The site on this target, an LVIVD repeat-containing protein from Bacteroidota, poses a mixed chemical problem. Its strands and loops expose aliphatic and aromatic side chains alongside charged ones, so a helical minibinder has to cover greasy surface without stranding the charges nearby. All structures and binding effects described here are computed, not measured.

Target sequence: MKKNYILVLAGLAIAFSSCNQANLKRDAVWVPVYKDKTEARVILNLPAQQVRSGGKIYAYGNYIFQLEQNQGIHVYRLDDKKPVPVKFIQVYGAQEIAIKDNLIYTNNFKDIVVLNASNPQEVAVESRIPGAFDMNTFELLPPSKGYFQCIDTTKGMLIGWEKQDNVEAACIY

Starting binder: MKNKKLLKRIKKVLDKMKKEGESNVMNILYEPLKYLYRDYGKGKISDEKAEKRFKEILKLIKK

A model of the two together, with the target as the first chain:
């Protein structure tokens, strides 16, 4: 409450003229979470995970797939019309999925990745088209407006955001 | 040197995808193909790289 008076009203234009505000410690700041670049490209079949911020659901055969944006795909088997969580397919940077002919089409950041899901509980990478997406079309912004620590791509691949108090923030959304 | 035949082929596929409003697979593949058309048309991608990328995307569309 006491720090509310240090609100920056304008967007990027004021940021050019207010360099000293970039050094202020602030509350409710979005801090980027990074993953090592080599690890971020690996696609894994993991045990079922808790849904955190579940996305769109896709039914295919006796299975259901649910996107967990930026993290991967939840896999459920239908047992007597009830979905039972069976696996999680880790695909960092995933934003969309599509399913056709036992193939899952998704993205791993800028790459198209096609997963063979003939066995949905143990998918395999069938093909990858590197750099098929233009990252300039995807702005990687925090979940909500406010101050955030600016993204530093030298620290790895951005896989999410955490909210922290009493930290410096130079960027505003 | 841009290959005008390749550009025309890419455009034809893009127009077909837009008109037909096909599966979710087509929606995922539309933007990569659109970026290819733009960048190849601007001379940012060699003929060889553009043809390879186009064939890769076409193979996925025909699945």
């Amino acid at each position: 409450m006491k720090k509310n008076y240090i609100l920056v009203l304008a967007g990027l234009a004021i940021a050019f003229s207010s360099c000293n505000q970039a050094n202020l410690k602030r509350d409710a700041v979005w801090v980027p979470v990074y993953k090592d670049k080599t690890e971020a490209r690996v696609i894994l079949n993991l045990p079922a995970q808790q849904v955190r911020s579940g996305g769109k659901i896709y039914a295919y055969g006796n299975y259901i797939f649910q996107l967990e944006q930026n993290q991967g795909i939840h896999v459920y088997r239908l047992d007597d019309k009830k979905p039972v969580p069976v696996k999680f397919i880790q695909v960092y940077g995933a934003q969309e999925i599509a399913i056709k002919d036992n193939l899952i089409y998704t993205n791993n950041f800028k790459d198209i990745v096609v997963l063979n899901a003939s066995n949905p509980q143990e998918v395999a990478v069938e093909s990858r088209i590197p750099g098929a997406f233009d990252m300039n079309t995807f702005e990687l912004l925090p979940p909500s407006k406010g101050y955030f620590q600016c993204i530093d791509t030298t620290k790895g691949m951005l896989i999410g955001w955490e909210k922290q108090d009493n930290v410096e923030a130079a960027c505003i959304y | 040197m841009k290959n005008k035949k390749l550009l025309k082929r890419i455009k034809k596929v893009l127009d077909k995808m837009k008109k037909e409003g096909e599966s979710n697979v087509m929606n995922i593949l539309y933007e990569p193909l659109k970026y290819l058309y733009r960048d190849y048309g601007k001379g940012k991608i060699s003929d060889e790289k553009a043809e390879k990328r186009f064939k890769e995307i076409l193979k996925l569309i025909k699945k």

In the starting model, the binder's second helix lies across the target's Ala98, Tyr105, Ile112 and Phe133, and its third helix covers target Val114 and Ile129. Binder Arg38 and Lys63 form salt bridges with target Asp134 and Glu126, respectively. Every substitution is made in the binder, and each round is compared with the reference, the best design up to that point.

## Round 1: positions 24 and 53

With phenylalanine in place of Asn24 and glutamine in place of Arg53, the modelled interaction gets weaker. In the reference, Asn24 rests against target Ala98, while Arg53 lies on target Ile129 and hydrogen-bonds to the backbone of Pro130. The variant has no reliable pose, so neither substitution can be singled out. The starting design stays the reference.

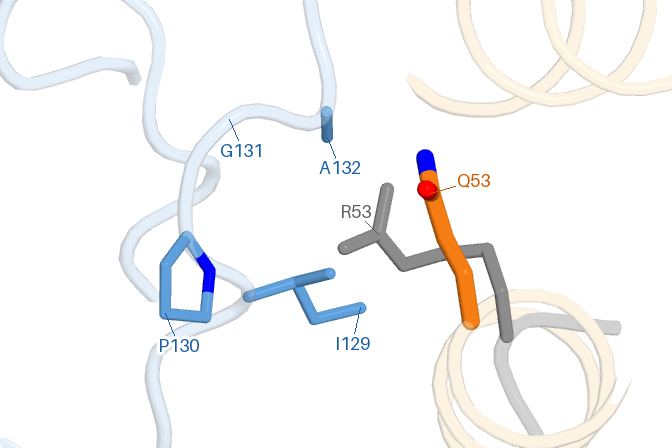
Glutamine in place of Arg53 near target Ile129 and Pro130, with the old side chain gray, the new one orange and target residues blue, as in all the close-ups. Throughout, dashed lines are the polar contacts of just the one model drawn; the discussion ignores those that don't recur across predictions.

## Round 2: positions 29, 32 and 35

Isoleucine in place of Leu29, with leucine in place of both Pro32 and Tyr35, makes the modelled interaction much weaker, and no dependable pose emerges. Leu29 only grazes target Ile112, but Pro32 nestles against the target's Ile112, Ala132 and Phe133. Tyr35 covers target Phe133 and Asp134 and hydrogen-bonds to Thr137, which leucine's side chain cannot do. Any of the three could contribute.

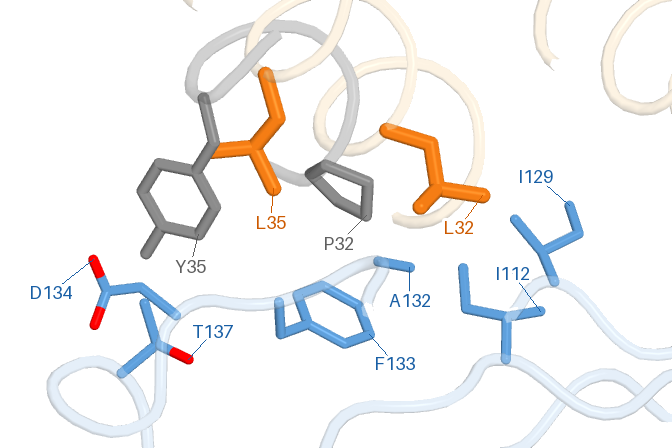
Leucine in place of Pro32 and Tyr35, near target Ile112, Phe133 and Asp134.

## Round 3: positions 29 and 53

Lysine goes in place of both Leu29 and Arg53, and the modelled interaction weakens sharply. The placement of the binder becomes uncertain. A charge beside the target's greasy Ile112 could be costly, as could losing arginine's contacts with target Ile129 and Pro130.

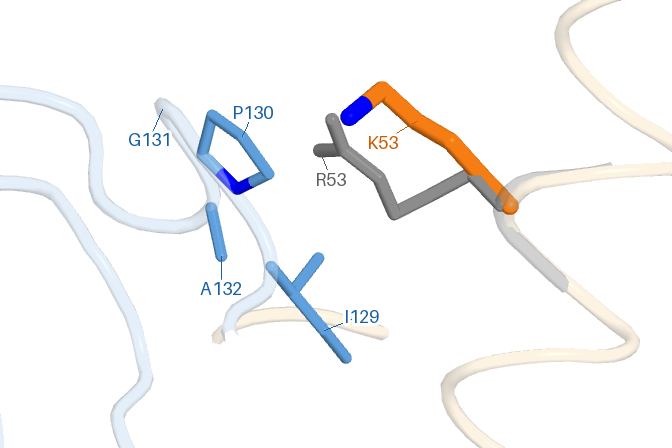
Lysine in place of Arg53 near target Ile129 and Pro130, with the variant laid onto the earlier design's pose.

## Round 4: position 32

Isoleucine in place of Pro32 is enough by itself to make the modelled interaction much weaker. Although there is no trustworthy pose to inspect, the likely problem is size. Proline is compact, and the space against target Ile112, Ala132 and Phe133 may not admit a larger, branched group.

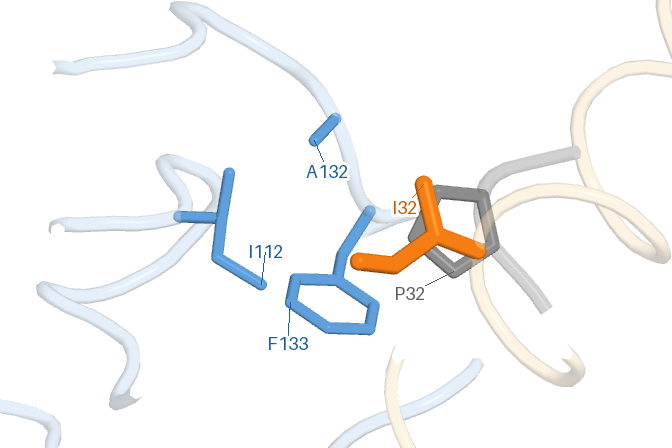
Isoleucine in place of Pro32, beside target Ile112, Ala132 and Phe133.

## Round 5: positions 31 and 56

Methionine in place of Glu31 and valine in place of Glu56 weaken the modelled interaction greatly, leaving the binding mode unresolved. Glu31 has no lasting target contact, and Glu56 leans on target Ile129. Two charges disappear and valine is a poor helix former, but the contacts do not explain the result.

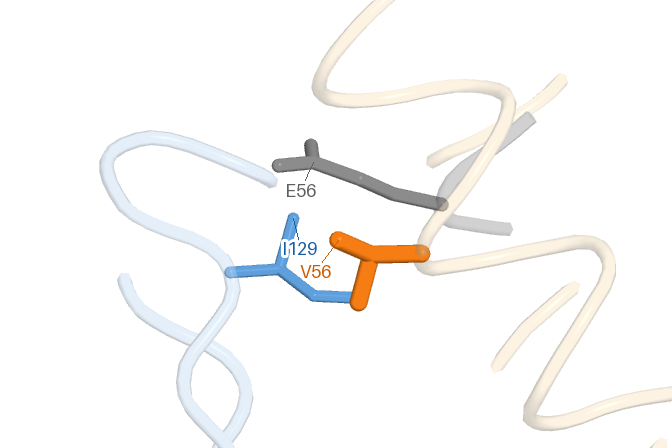
Valine in place of Glu56, beside target Ile129.

## Round 6: position 53

With tyrosine in place of Arg53, the modelled interaction gets weaker and the pose can no longer be trusted. Arginine's flexible chain reaches both target Ile129 and the Pro130 backbone. A broad, rigid ring perhaps fits poorly where that strand runs into a loop.

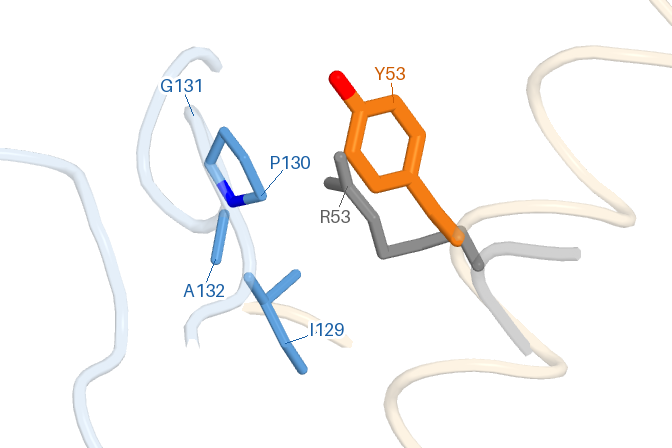
Tyrosine in place of Arg53, near target Ile129, Pro130, Gly131 and Ala132.

## Round 7: position 32

Tryptophan in place of Pro32 leaves the modelled interaction far weaker, without a settled pose. Leucine, isoleucine and tryptophan have now all appeared here in losing designs, the last two alone. The hydrophobic patch around target Ile112 and Phe133 apparently has little room for extra bulk.

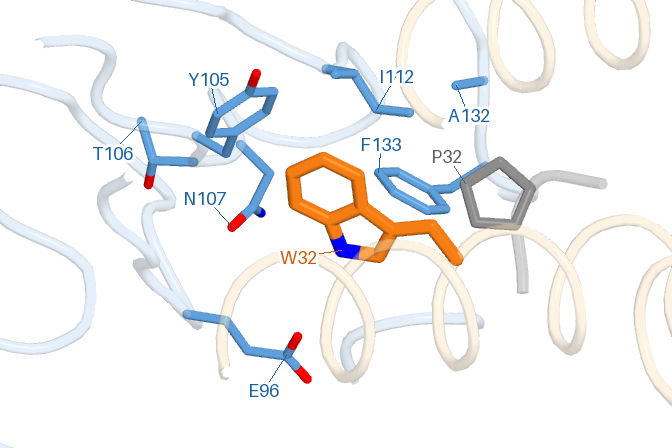
Tryptophan in place of Pro32, among target Tyr105, Ile112, Ala132 and Phe133.

## Round 8: position 57

With leucine in place of Ile57, the modelled interaction gets stronger. Isoleucine only brushes target Ile129, whereas leucine lightly touches both Ile129 and Ile112. Moving the branch away from the backbone probably lets the side chain reach across these two aliphatic groups, and leucine also suits a helix better. The Leu57 design becomes the reference.

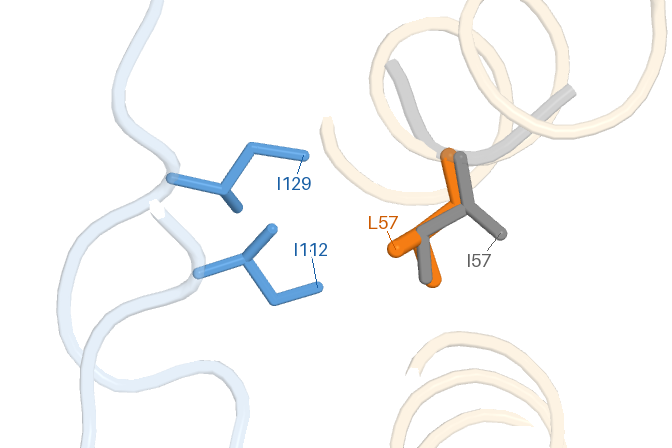
Leucine in place of Ile57, near target Ile112 and Ile129.

## Round 9: positions 28, 38 and 53

Valine in place of Ile28, leucine in place of Arg38 and lysine in place of Arg53 give a weaker modelled interaction, with no convincing pose. Ile28 sits against the target's Glu96, Ile97, Ala98 and Tyr105, and valine offers them one carbon fewer. Leucine cannot keep the salt bridge to target Asp134. With position 53 altered too, the cause remains open.

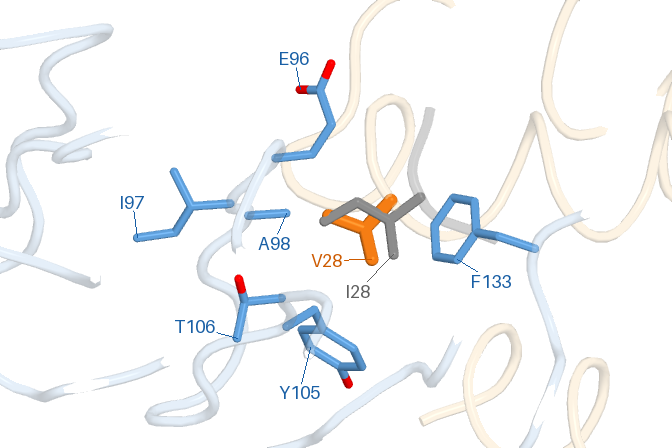
Valine in place of Ile28, near target Glu96, Ile97, Ala98 and Tyr105.

## Round 10: positions 32 and 63

Alanine in place of Pro32 and arginine in place of Lys63 make the modelled interaction much stronger. Ala32 touches only target Ala132, giving up proline's contacts with Ile112 and Phe133. Arg63 keeps lysine's packing on target Leu103 and salt bridge to Glu126, though not its backbone hydrogen bond to Lys100. Elsewhere, binder Val25 gains target Ile99, binder Tyr35 gains Ala132, and binder Arg53 moves from Ile129 to Gly131.

Alanine is small and restores the backbone hydrogen bond that proline denies a helix, which may let the second helix settle better. Neither substitution is tested alone, however, and both enter the new reference.

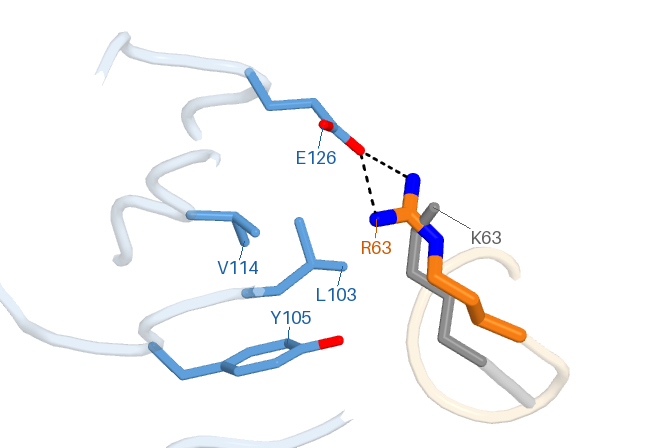
Arginine in place of Lys63, near target Leu103 and Glu126.

## Round 11: positions 35 and 38

The modelled interaction gets much weaker with phenylalanine in place of Tyr35 and proline in place of Arg38. Phenylalanine retains the ring that covers target Ala132, Phe133 and Asp134, but lacks the hydroxyl. Proline removes the salt bridge to Asp134 and may distort the helix. The pose is too uncertain to show which matters more.

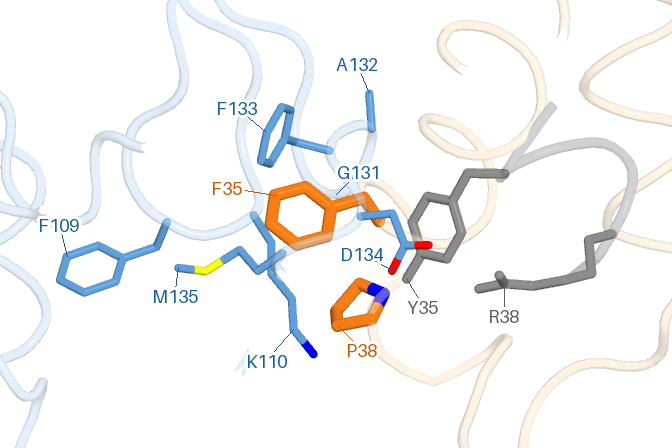
Phenylalanine in place of Tyr35 and proline in place of Arg38 near target Phe133 and Asp134, with the variant laid onto the earlier design's pose.

## Round 12: positions 25, 28 and 35

Leucine in place of both Val25 and Ile28, plus glutamate in place of Tyr35, weakens the modelled interaction severely. No credible pose remains. The leucines reshape two side chains that fit against target Ala98 and Tyr105, while glutamate trades an aromatic ring for a negative charge that target Asp134 might repel.

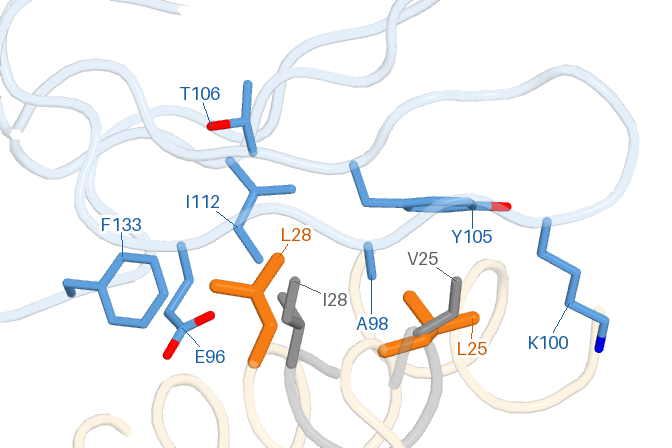
Leucine in place of Val25 and Ile28, near target Ala98, Lys100 and Tyr105.

## Round 13: positions 25 and 28

Alanine in place of Val25 and valine in place of Ile28 yield a much weaker modelled interaction. Val25 packs against the target's Ala98, Ile99, Lys100 and Tyr105, but alanine merely skims the first three and misses Tyr105. Val28 loses target Ala98 and picks up Ile112, and binder Leu29 now meets Tyr105. Shrinking both side chains seems to leave the strand around Ala98 poorly covered.

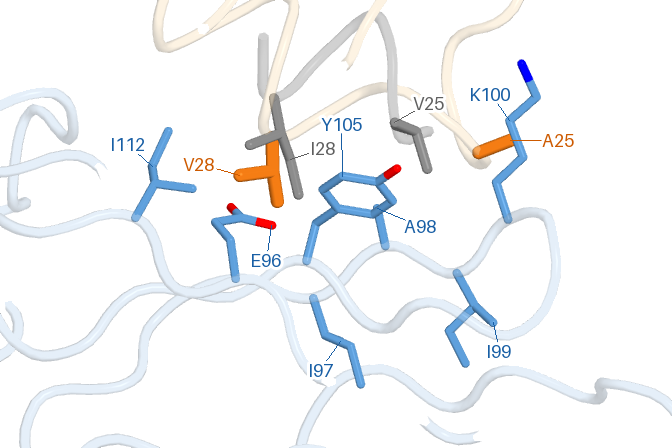
Alanine in place of Val25 and valine in place of Ile28, near target Ala98, Lys100 and Tyr105.

## Round 14: positions 22, 24 and 53

Methionine in place of Glu22, aspartate in place of Asn24 and isoleucine in place of Arg53 strengthen the modelled interaction. Position 22 makes no steady target contact either way. Asn24 by now rests on target Tyr58, and aspartate adds a hydrogen bond to it. Ile53 gives up arginine's hydrogen bonds to the target's Pro130 and Gly131 backbone, keeps Ala132 and packs against Ile129. Binder Val25 loses target Ile99 and Lys100.

Those backbone hydrogen bonds are evidently dispensable here, perhaps because a compact aliphatic group suits Ile129 and Ala132. The gain belongs to the three substitutions together, and all are carried forward.

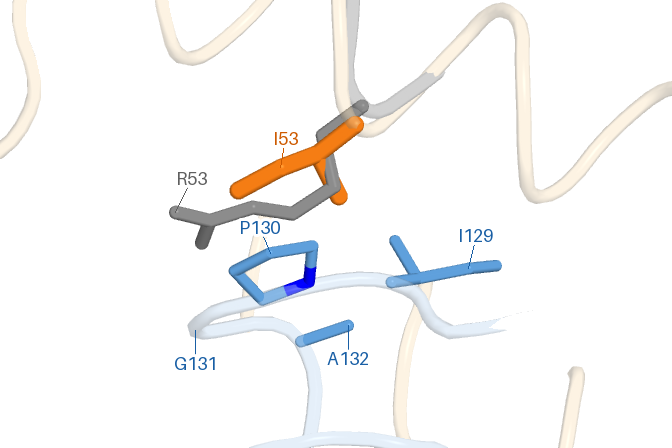
Isoleucine in place of Arg53, near target Ile129 and Ala132.

## Round 15: position 56

Glutamine in place of Glu56 leaves the modelled interaction essentially unchanged. It still leans on target Ile129 and adds a hydrogen bond to the backbone of Arg128. The negative charge seems unnecessary, and the new bond brings no evident benefit, so the reference keeps Glu56.

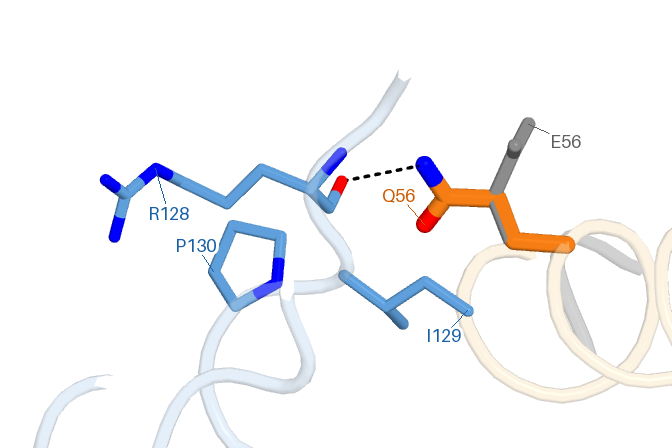
Glutamine in place of Glu56, near target Arg128 and Ile129.

## Round 16: positions 28, 56 and 62

With phenylalanine in place of Ile28, glutamine in place of Glu56 and asparagine in place of Lys62, the modelled interaction weakens. Phe28 keeps target Glu96 and Tyr105 but exchanges Ile97 and Ala98 for Thr106, Ile112 and Phe133. Gln56 stays on target Ile129, and position 62 remains away from the interface.

The binder also shifts. Its Ala32 gains target Phe133, its Asp24 stops packing on Tyr58, and its Tyr35 trades Ala132 and Asp134 for Thr137.

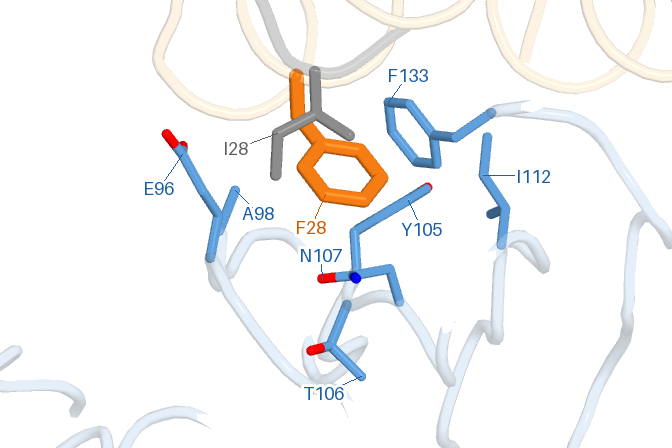
Phenylalanine in place of Ile28, among target Tyr105, Thr106, Ile112 and Phe133.

## Round 17: positions 28 and 56

Phenylalanine in place of Ile28 and glutamine in place of Glu56, without the substitution at 62, also make the modelled interaction weaker. Both side chains contact the same target residues as in the previous round. Binder Val25 regains target Ile99 and Lys100, and binder Ala32 reaches Phe133. Since Gln56 alone is neutral, the ring is the likely cause: it finds new neighbours but leaves target Ile97 and Ala98. The reference keeps Ile28.

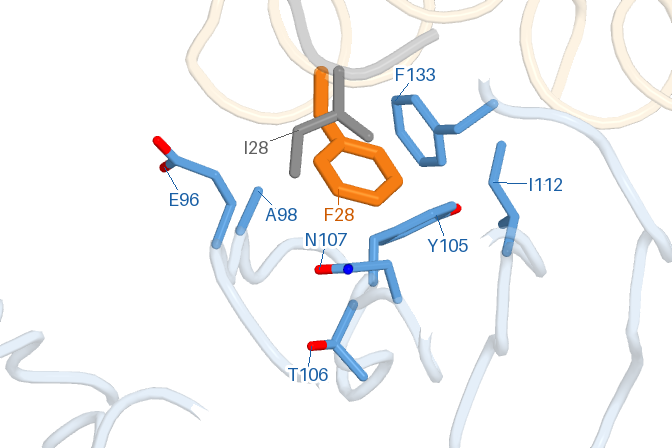
Phenylalanine in place of Ile28, near target Glu96, Ala98, Tyr105 and Phe133.

## Round 18: positions 28 and 38

Threonine in place of Ile28 and aspartate in place of Arg38 produce a far weaker modelled interaction and no reliable pose. Threonine brings a hydroxyl to the largely nonpolar contact with target Ala98 and Tyr105, and aspartate puts a like charge where arginine pairs with target Asp134. Either could account for the loss.

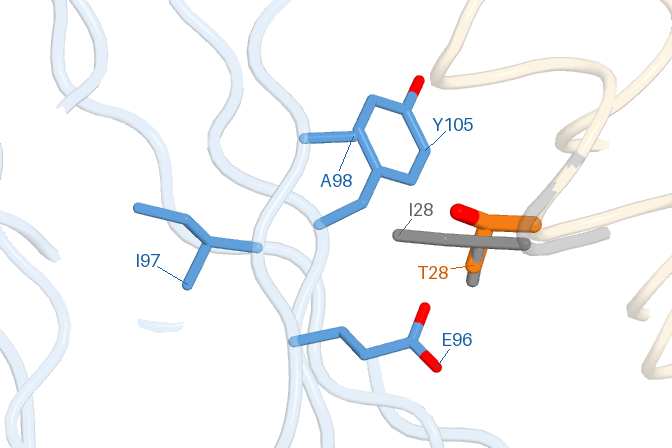
Threonine in place of Ile28, near target Glu96, Ile97, Ala98 and Tyr105.

## What the predictions favor

The best design is the one from round 14, carrying Met22, Asp24, Ala32, Ile53, Leu57 and Arg63. Its modelled interaction is much stronger than the starting design's, and its interface is predicted with confidence.

Final binder: MKNKKLLKRIKKVLDKMKKEGMSDVMNILYEALKYLYRDYGKGKISDEKAEKIFKELLKLIKR

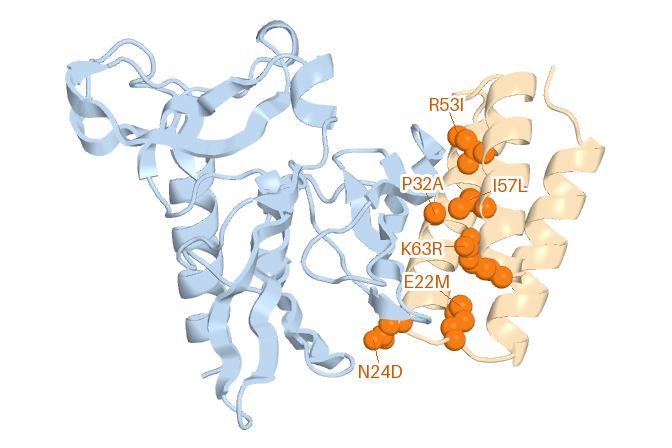
The final complex, with the target pale blue, the binder pale orange and the side chains that differ from the start as orange spheres.

On the binder's second helix, the predictions favor branched aliphatic residues, Val25 and Ile28, over target Ala98 and Tyr105, and a small residue at 32. Binder Tyr35 supplies a ring over target Ala132, Phe133 and Asp134. On the third helix, Ile53, Leu57 and Leu60 gather around target Ile129, with Leu60 also covering Val114. Position 56 accepts glutamate or glutamine.

Around that core, the favored design has polar partners: binder Asp24 for target Tyr58, Arg38 for target Asp134, and Arg63 for target Glu126. These preferences, like those at 25 and 35 and for isoleucine at 53, rest on combined substitutions and are less certain.

The predictions argue most directly against bulk at binder position 32, tyrosine at 53 and phenylalanine at 28. It also looks best to avoid shrinking 25 and 28 together or placing acidic side chains opposite target Asp134.